The target is a phage-related protein.

Target sequence: MKSNGLKFEEETVATPAEITFCNNKIWSGNAGRTANCLMVGDIRAIKKTVTIKWYHLTGEQTAQINKYISNVDSPFFNATLLDETFNEIKIRVYAGDPSYEIFGWDEKRQFCKGVAVDLIMQ

Starting binder sequence: NLEEHEMYLDADEEQLKNVQLMFAADDKSGKKVEDELQVLDENRQPQTVTLKKDDPLAGLAKAIGILQKAVAVAKEKVAAAEAELAHHHH

Backbone model:
Amino acid sequence: MKSNGLKFEEETVATPAEITFCNNKIWSGNAGRTANCLMVGDIRAIKKTVTIKWYHLTGEQTAQINKYISNVDSPFFNATLLDETFNEIKIRVYAGDPSYEIFGWDEKRQFCKGVAVDLIMQ
Amino acid sequence: NLEEHEMYLDADEEQLKNVQLMFAADDKSGKKVEDELQVLDENRQPQTVTLKKDDPLAGLAKAIGILQKAVAVAKEKVAAAEAELAHHHH
Repeated sequence: MKSNGLKFEEETVATPAEITFCNNKIWSGNAGRTANCLMVGDIRAIKKTVTIKWYHLTGEQTAQINKYISNVDSPFFNATLLDETFNEIKIRVYAGDPSYEIFGWDEKRQFCKGVAVDLIMQ
Repeated sequence: NLEEHEMYLDADEEQLKNVQLMFAADDKSGKKVEDELQVLDENRQPQTVTLKKDDPLAGLAKAIGILQKAVAVAKEKVAAAEAELAHHHH
């Protein structure tokens, strides 16, 4: 059975070529290092950052992804994906600043060589 | 893990399809664009393929070959994972 690893809201988008996870620890307000470099504090939350790279997308695929990652009116959306332990999770995220590389620019602008973006848990 | 390999296969097949479309579009246009592509090989490693202005279709054909091998290897890994699951269901 095929497992598509990525949906934005209920739309299946192109499957990422590369995906990387970072679980950022959010510490209590008094957390930090003491004068003797001892780390102290409590972890209040884990905020996941998902770094995604797609290669060789059509214009249609790029537009579908762009609808979510460059949306100024609705900057938060649900992402459904396989996490770093290969369990399906659904997280509410916002996108960092995406980058797009254009292929065939002087032809018809039919393809995007690559799209890269961070998805950051709200 | 079967889900992992299915995802990699899906990504590789999608990349292959789209690079084949690039080949068809560049060939039909008659206009050659000097560029570089990154494609993931059978070991999930990025390989850079140069599209030279005087023969860009040779570069696209090379990229297609790398992706065809990546798809073939991903299919083998999916089949092996499926066989392992079927074995454990006996």

All structures and binding changes described here are computational predictions, not laboratory observations.

What does Glu3→Gln/Glu4→Arg do to the binder's first helix? Glu3 grazes target Leu82, and Glu4 rests against target Phe86. The pair is predicted to be tolerated, with no gain, so the starting design remains the incumbent, the best so far. Gln3 sits more fully against Leu82, and Arg4 still meets Phe86, suggesting that this contact depends little on charge.

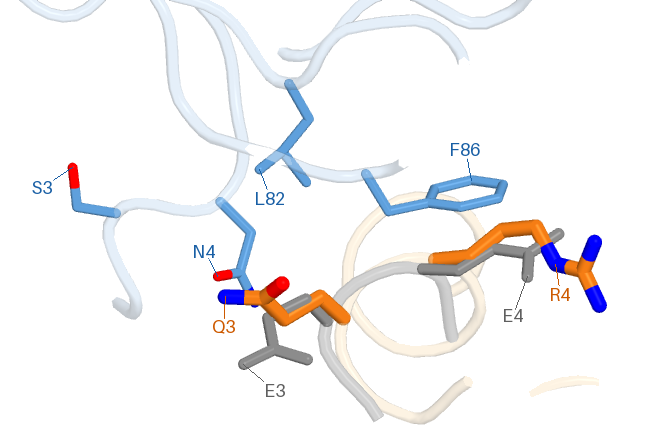
Glu3→Gln/Glu4→Arg near target Leu82 and Phe86, with old side chains gray, new ones orange and target residues blue. Here and below, any dashes link polar atoms that lie close in one sampled model; the text follows the consensus of the predictions, so the two can differ.

How does Gln15→Tyr/Gln38→Asn fare? Gln15, in the first helix, touches target Tyr55 and His56, while Gln38, in the first strand, touches Tyr55 and makes a backbone hydrogen bond to His56. The calculation disfavors this candidate. Asn38 keeps those contacts and Tyr15 adds hydrogen bonds to the target backbone, but binder Glu14 and Arg44 lose theirs. The new bonds may merely displace old ones.

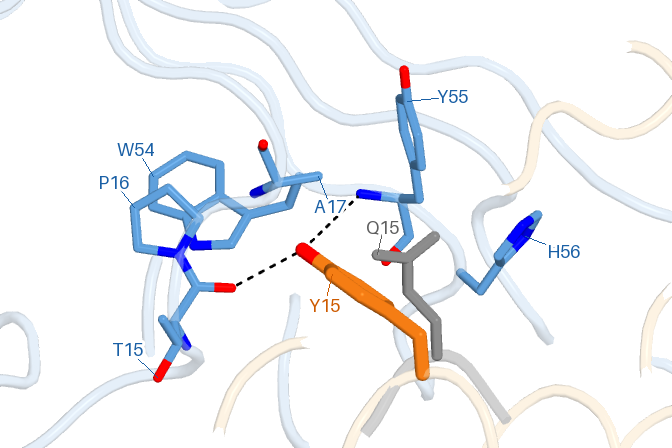
Gln15→Tyr among target Thr15, Ala17, Tyr55 and His56.

What about the charge reversal Lys32→Glu? Lys32 lies in a binder loop without steady target contact. This candidate is predicted to bind more tightly and becomes the incumbent. Glu32 makes no steady contact either, although its neighbor Val33 now meets target Phe103. The contacts offer no direct explanation; the loop's shape or overall charge may be responsible.

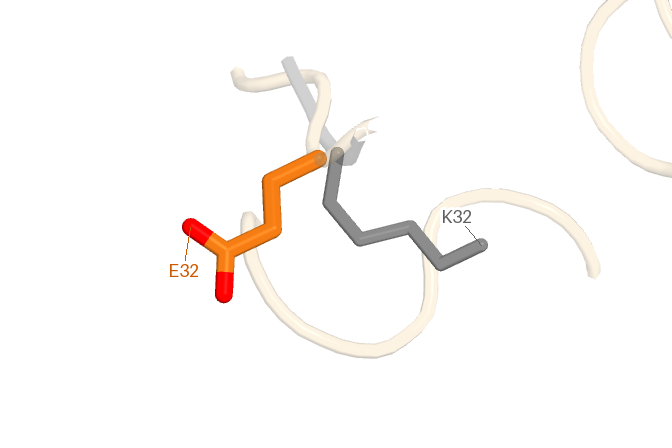
Lys32→Glu, with no target residue close enough to draw.

How does the first strand respond to Asp35→Ser/Gln38→Glu? Asp35 touches target Phe103 and forms a salt bridge with target Lys113, and Gln38 lies along target Tyr55 and His56. The pair is predicted to be damaging. Glu38 gains a salt bridge to target Lys53 and a hydrogen bond to Tyr55, but Ser35 hardly reaches Lys113, and binder Lys31 loses a salt bridge to target Asp106. The losses apparently outweigh the gains.

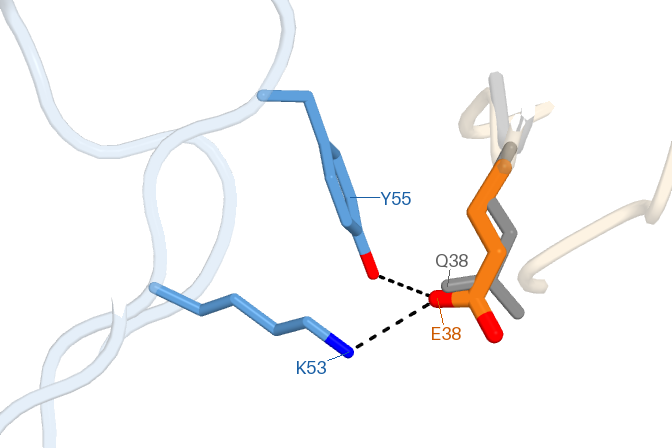
Gln38→Glu beside target Lys53 and Tyr55.

What happens with Glu3→Ala/Asp26→Ile, at opposite ends of the first helix? Glu3 only brushes target Leu82, and Asp26 has no regular partner on the target. The calculation favors the pair, and both mutations join the incumbent. Ala3 remains peripheral, while Ile26 settles against target Trp105, which binder Met22 and Lys31 now also engage. A nonpolar side chain plausibly suits that aromatic ring better than a carboxylate, though neither mutation is tested alone.

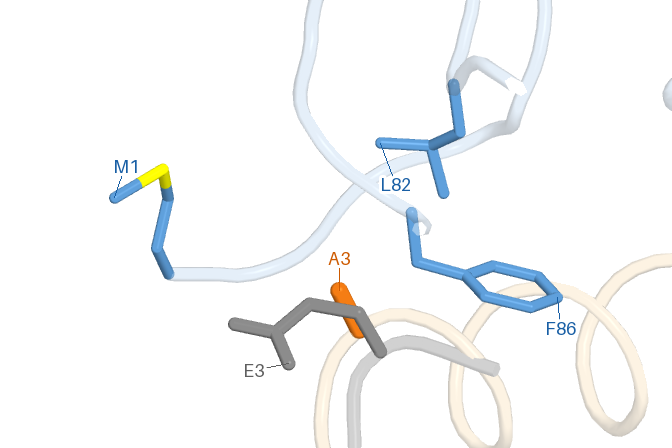
Glu3→Ala near target Met1, Leu82 and Phe86.

What does Ala11→Ile change? The binder's small alanine sits against target Thr15. Binding is predicted to weaken. Ile11 reaches target Pro16 as well, but binder Lys31 and Arg44 lose hydrogen bonds to the target backbone. Isoleucine branches close to its own backbone, which may be awkward at this helical position.

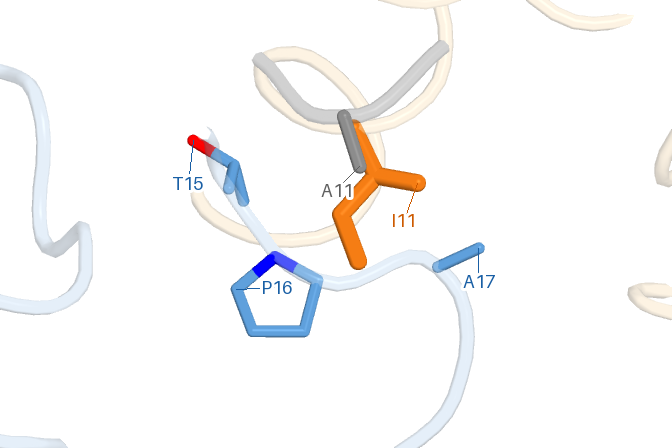
Ala11→Ile beside target Thr15, Pro16 and Ala17.

How does Glu6→Tyr/Asn18→Thr compare? In the first helix, Glu6 skims target Met1, while Asn18 hydrogen-bonds to target Gln61 and the backbone of target His56. Predicted binding is about the same, and the incumbent stays. Tyr6 lies along the target's first three residues, and Thr18 contacts target His56, Leu57 and Phe111 without the old hydrogen bonds. Added packing may offset the lost polar contacts.

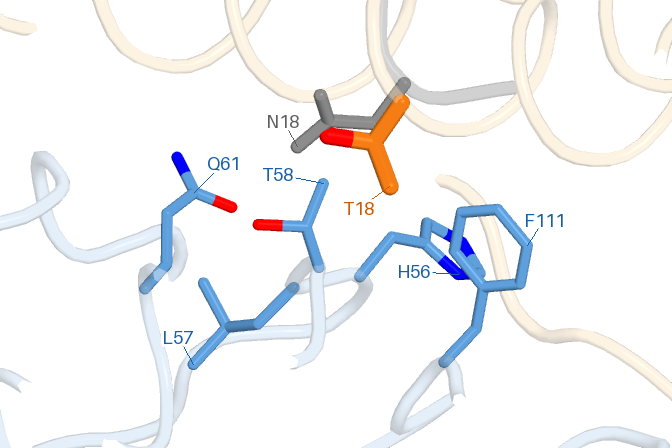
Asn18→Thr among target His56, Leu57, Gln61 and Phe111.

What does Asp35→Ser do by itself? In the incumbent, Asp35 touches target Phe103 and Trp105 and pairs with the charge of target Lys113. The mutation is predicted to be tolerated but is not kept. Ser35 hydrogen-bonds to Lys113, apparently an adequate substitute for the salt bridge. This points to Gln38→Glu, or the combination, as the earlier problem, although the incumbent has since changed.

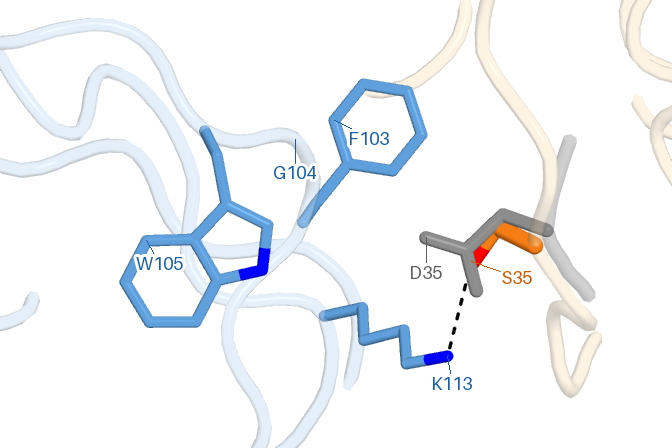
Asp35→Ser with target Phe103, Trp105 and Lys113.

Where does Glu6→Val/Asp10→Gly lead? Glu6 has only a glancing contact with target Met1, while Asp10 touches target Asn4 and hydrogen-bonds to target Thr15. The calculation is indifferent, leaving the incumbent in place. Val6 meets the target's N-terminus, and Gly10 nearly lets go of Thr15. Binder Glu14 shifts a hydrogen bond from target Gln61 to Thr15, perhaps compensating.

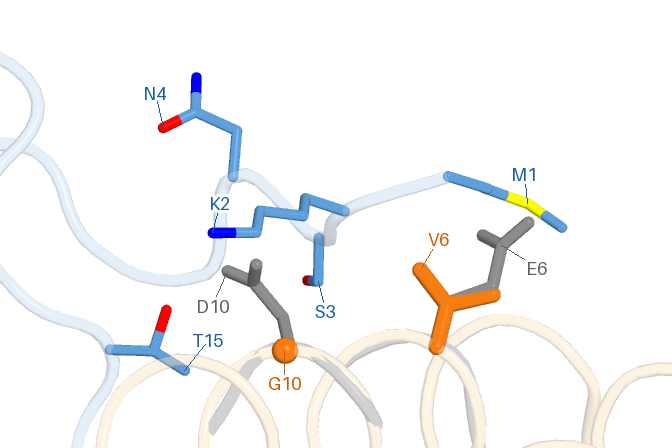
Glu6→Val/Asp10→Gly near target Met1, Lys2, Ser3, Asn4 and Thr15.

What comes of Gln15→Met/Leu67→Tyr? Gln15 now only grazes target Ala17, Tyr55 and His56, and Leu67, in the second helix, has no steady target contact. The pair is predicted to be advantageous and is carried forward. Met15 fits against all three target residues, while Tyr67 both touches and hydrogen-bonds to His56. Flexible methionine probably fills the space better, and tyrosine has the reach and hydroxyl that leucine lacks, but their shares cannot be separated.

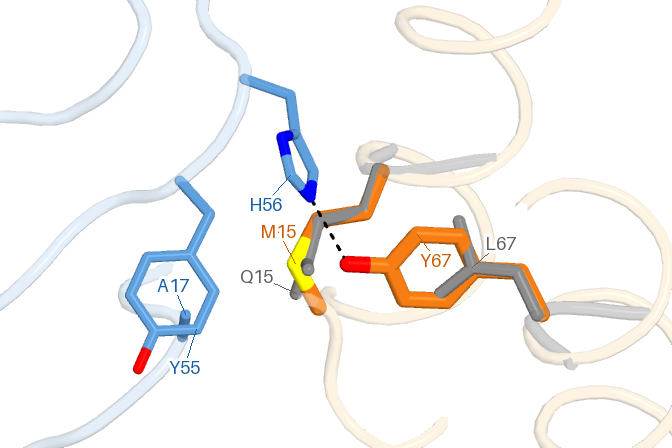
Gln15→Met/Leu67→Tyr around target Ala17, Tyr55 and His56.

How does the first helix take Ala3→Leu/Val19→Ser? Ala3 is at the fringe of target Asn4, Leu82 and Phe86, and Val19 leans on target His56. This candidate is predicted to bind more weakly. Leu3 makes fuller contact with Leu82, but Ser19 scarcely reaches His56, and binder Met15 loses that residue too. Thinner packing around the histidine is the likely cost.

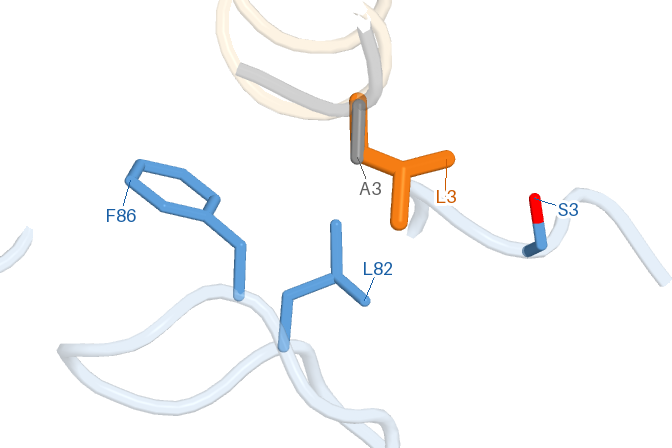
Ala3→Leu near target Ser3, Leu82 and Phe86.

What is the effect of Ala11→Leu/Lys31→Glu? Ala11 touches target Thr15, while Lys31, in the loop, bonds to the backbone of target Trp105 and forms a salt bridge with target Glu107. The pair is predicted to be neutral and is not adopted. Leu11 spreads across target Thr15, Pro16 and Ala17, whereas Glu31 gives up lysine's bonds and sits near the like charge of target Asp106. A gain and a loss may cancel.

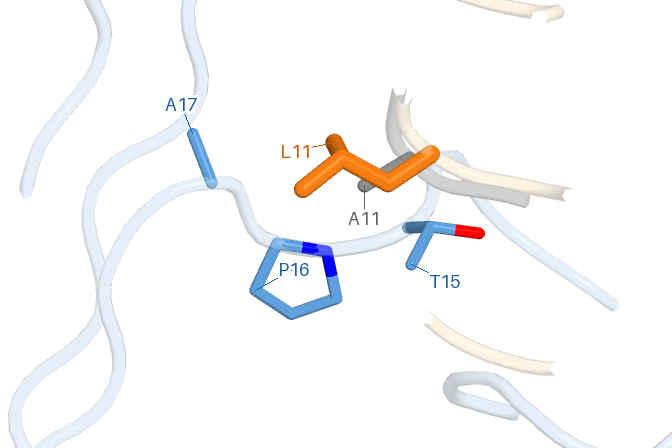
Ala11→Leu beside target Thr15, Pro16 and Ala17.

And Glu4→Met? Binder Glu4 lies against target Phe86. The calculation finds no real difference, so glutamate stays. Met4 makes the same contact, as arginine did, suggesting that the ring accepts a variety of long side chains.

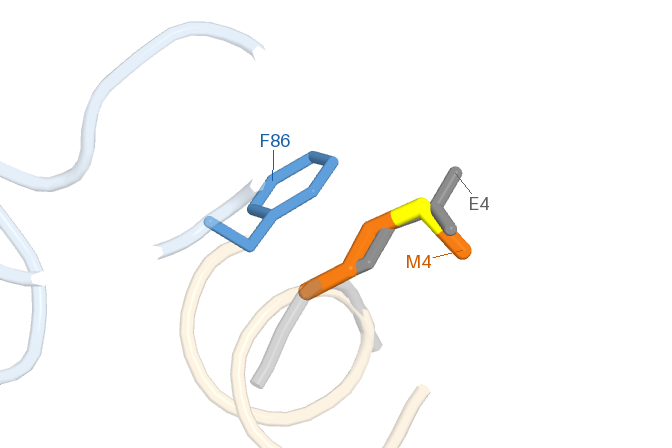
Glu4→Met next to target Phe86.

What does Val39→Ala/Arg44→Trp do to the binder's strands? Val39 lightly touches target His56, and Arg44 hydrogen-bonds to the backbone of target Ala17. The pair is predicted to be severely damaging. No reliable bound arrangement emerges, so new contacts cannot be assigned. Losing arginine's bond or valine's preference for strands could each contribute.

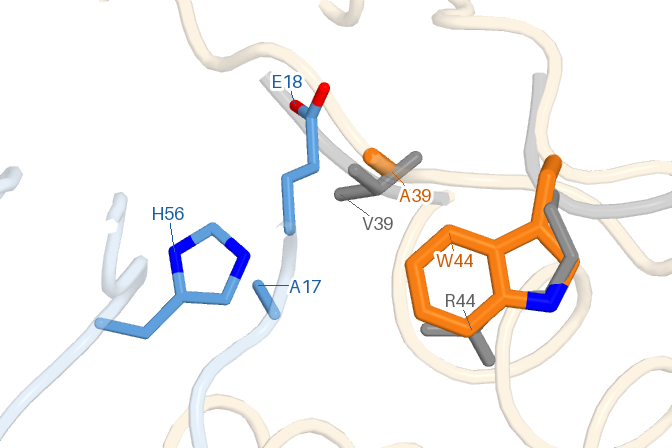
Val39→Ala/Arg44→Trp laid onto the incumbent's pose, near target Ala17, Glu18 and His56.

How does Ala11→Asn/Leu40→Trp turn out? Ala11 meets target Thr15, and Leu40, in the first strand, nestles among target Ala17, Glu18 and Tyr55. The candidate is disfavored by the calculation. Asn11 adds hydrogen bonds to the target backbone, but Trp40 retains only Tyr55. Binder Met15 and Gln38 lose contact with that tyrosine, and binder Arg44 loses its backbone partner, so the large ring may be crowding its neighbors out.

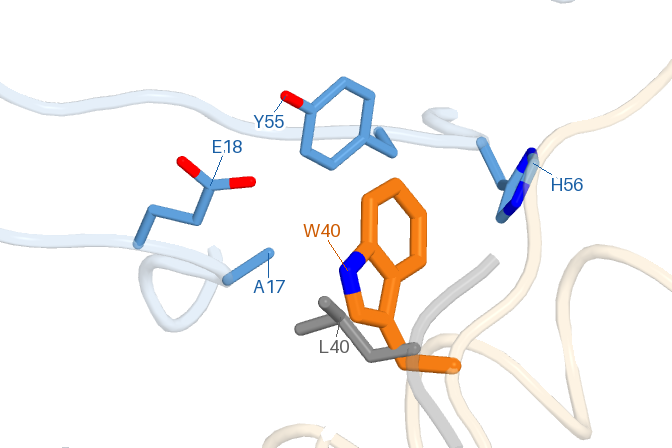
Leu40→Trp among target Ala17, Glu18, Tyr55 and His56.

What follows from Leu37→Lys/Tyr67→Phe? Leu37, in the first strand, contacts target His56 and Phe103, and Tyr67 hydrogen-bonds to that histidine. Predicted binding is far weaker, and the model cannot place the binder with confidence. Putting a charge against those rings while removing tyrosine's hydroxyl is plausibly costly, though either mutation could dominate.

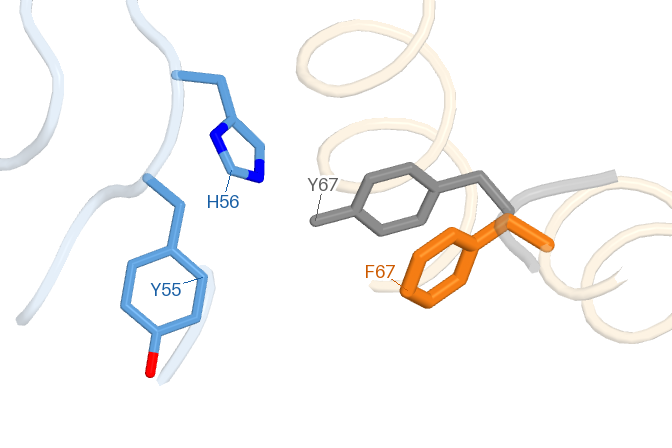
Tyr67→Phe laid onto the incumbent's pose, beside target Tyr55 and His56.

What about Glu14→Met/Met15→Trp, midway along the first helix? Glu14 bonds to the backbone of target Thr15, and Met15 covers target Ala17, Tyr55 and His56. The pair is predicted to be tolerated, without displacing the incumbent. Met14 meets target Ala14, Leu57 and Gln61, and Trp15 keeps Ala17 and His56. That new packing may balance the His56 contacts lost by binder Asn18, Val19 and Gln38.

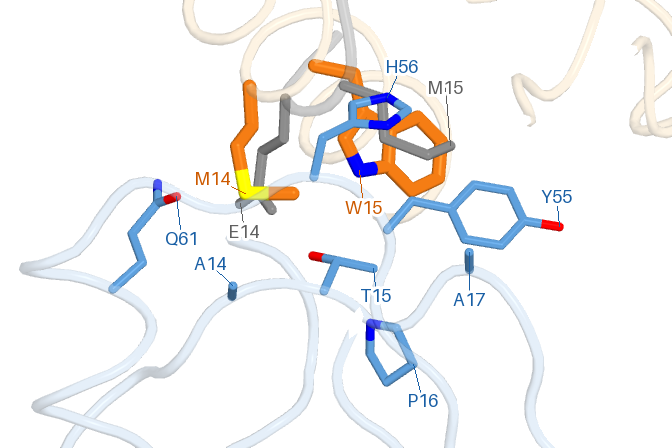
Glu14→Met/Met15→Trp with target Ala14, Ala17, Tyr55, His56 and Gln61.

How does the binder respond to Asp10→Tyr/Lys31→Tyr? Asp10 hydrogen-bonds to target Thr15, and Lys31 holds target Trp105 and Glu107. The calculation strongly disfavors this candidate. The binder shifts, leaving Tyr10 without a steady partner and Tyr31 against target Gly104, while binder Ile26 and Val33 lose Trp105. Both positions accepted other replacements, so accommodating the rings may be the trouble, more than losing the old bonds.

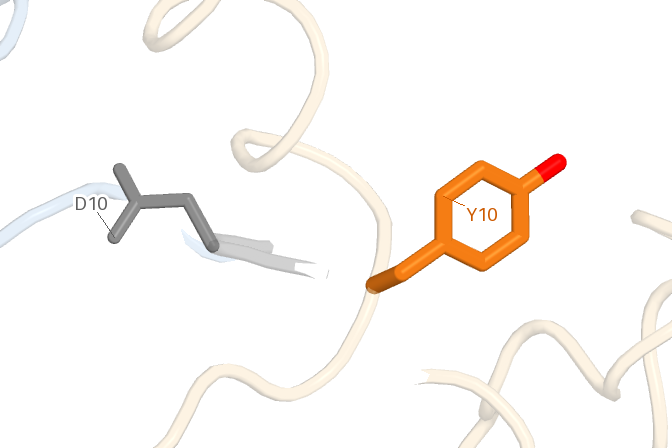
Asp10→Tyr with the old binder laid onto the new pose and no target residue close enough to draw.

What does Gln38→Ser/Tyr67→Ala bring? Gln38 touches target Tyr55 and makes a backbone hydrogen bond to target His56, which Tyr67 also holds. This candidate is predicted to bind much more weakly. Ser38 preserves the strand's contacts, but Ala67 no longer reaches the target, and binder Met15 loses target Ala17. The missing tyrosine is the likelier cause, though serine may contribute.

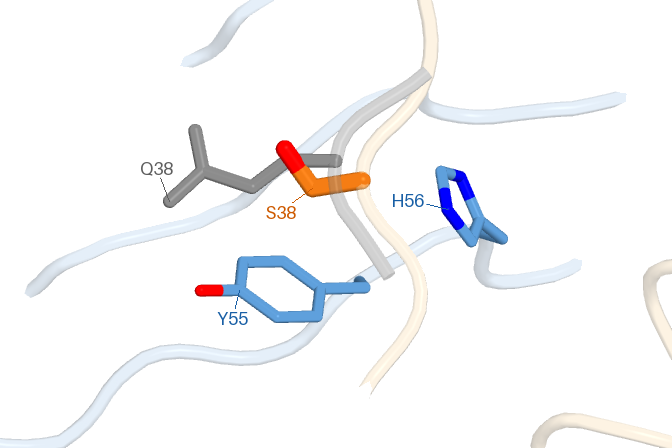
Gln38→Ser beside target Tyr55 and His56.

The best design overall is therefore the incumbent carrying Glu3→Ala/Gln15→Met/Asp26→Ile/Lys32→Glu/Leu67→Tyr. It is predicted to bind far more tightly than the start, with a confidently modelled interface.

Its sequence: NLAEHEMYLDADEEMLKNVQLMFAAIDKSGKEVEDELQVLDENRQPQTVTLKKDDPLAGLAKAIGIYQKAVAVAKEKVAAAEAELAHHHH

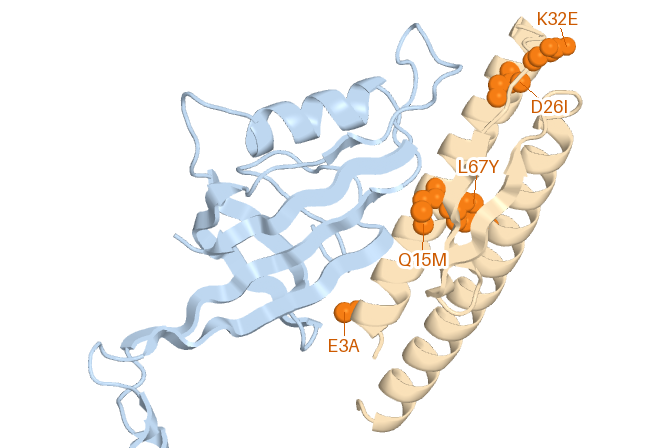
The whole complex, with the target pale blue, the binder pale orange and side chains that differ from the start as orange spheres.

The predictions favor a binder that surrounds target Tyr55 and His56. Binder Met15, Val19, Leu37 and Leu40 supply medium-sized nonpolar side chains there, Tyr67 adds a ring with a hydroxyl, and Gln38 contributes packing and a backbone hydrogen bond. Nearby, binder Arg44 bonds to the backbone of target Ala17. The target's aromatic patch of Phe103, Trp105 and Phe111 appears to want nonpolar partners, supplied by binder Leu21, Met22, Ala25, Ile26 and Val33. At its edge, binder position 35 can serve target Lys113 with either aspartate or serine, and glutamate is favored over lysine at binder position 32 despite making no steady contact.

The predictions argue against smaller side chains at binder positions 19 and 67, a charge at 37, tryptophan at 40, replacing Gln38, changing Val39 and Arg44 together, and tyrosines at both 10 and 31. Those warnings all come from paired mutations; only the penalty for isoleucine at 11 is isolated. Binder positions 4 and 6 are permissive, but none of the replacements tried there improves predicted binding.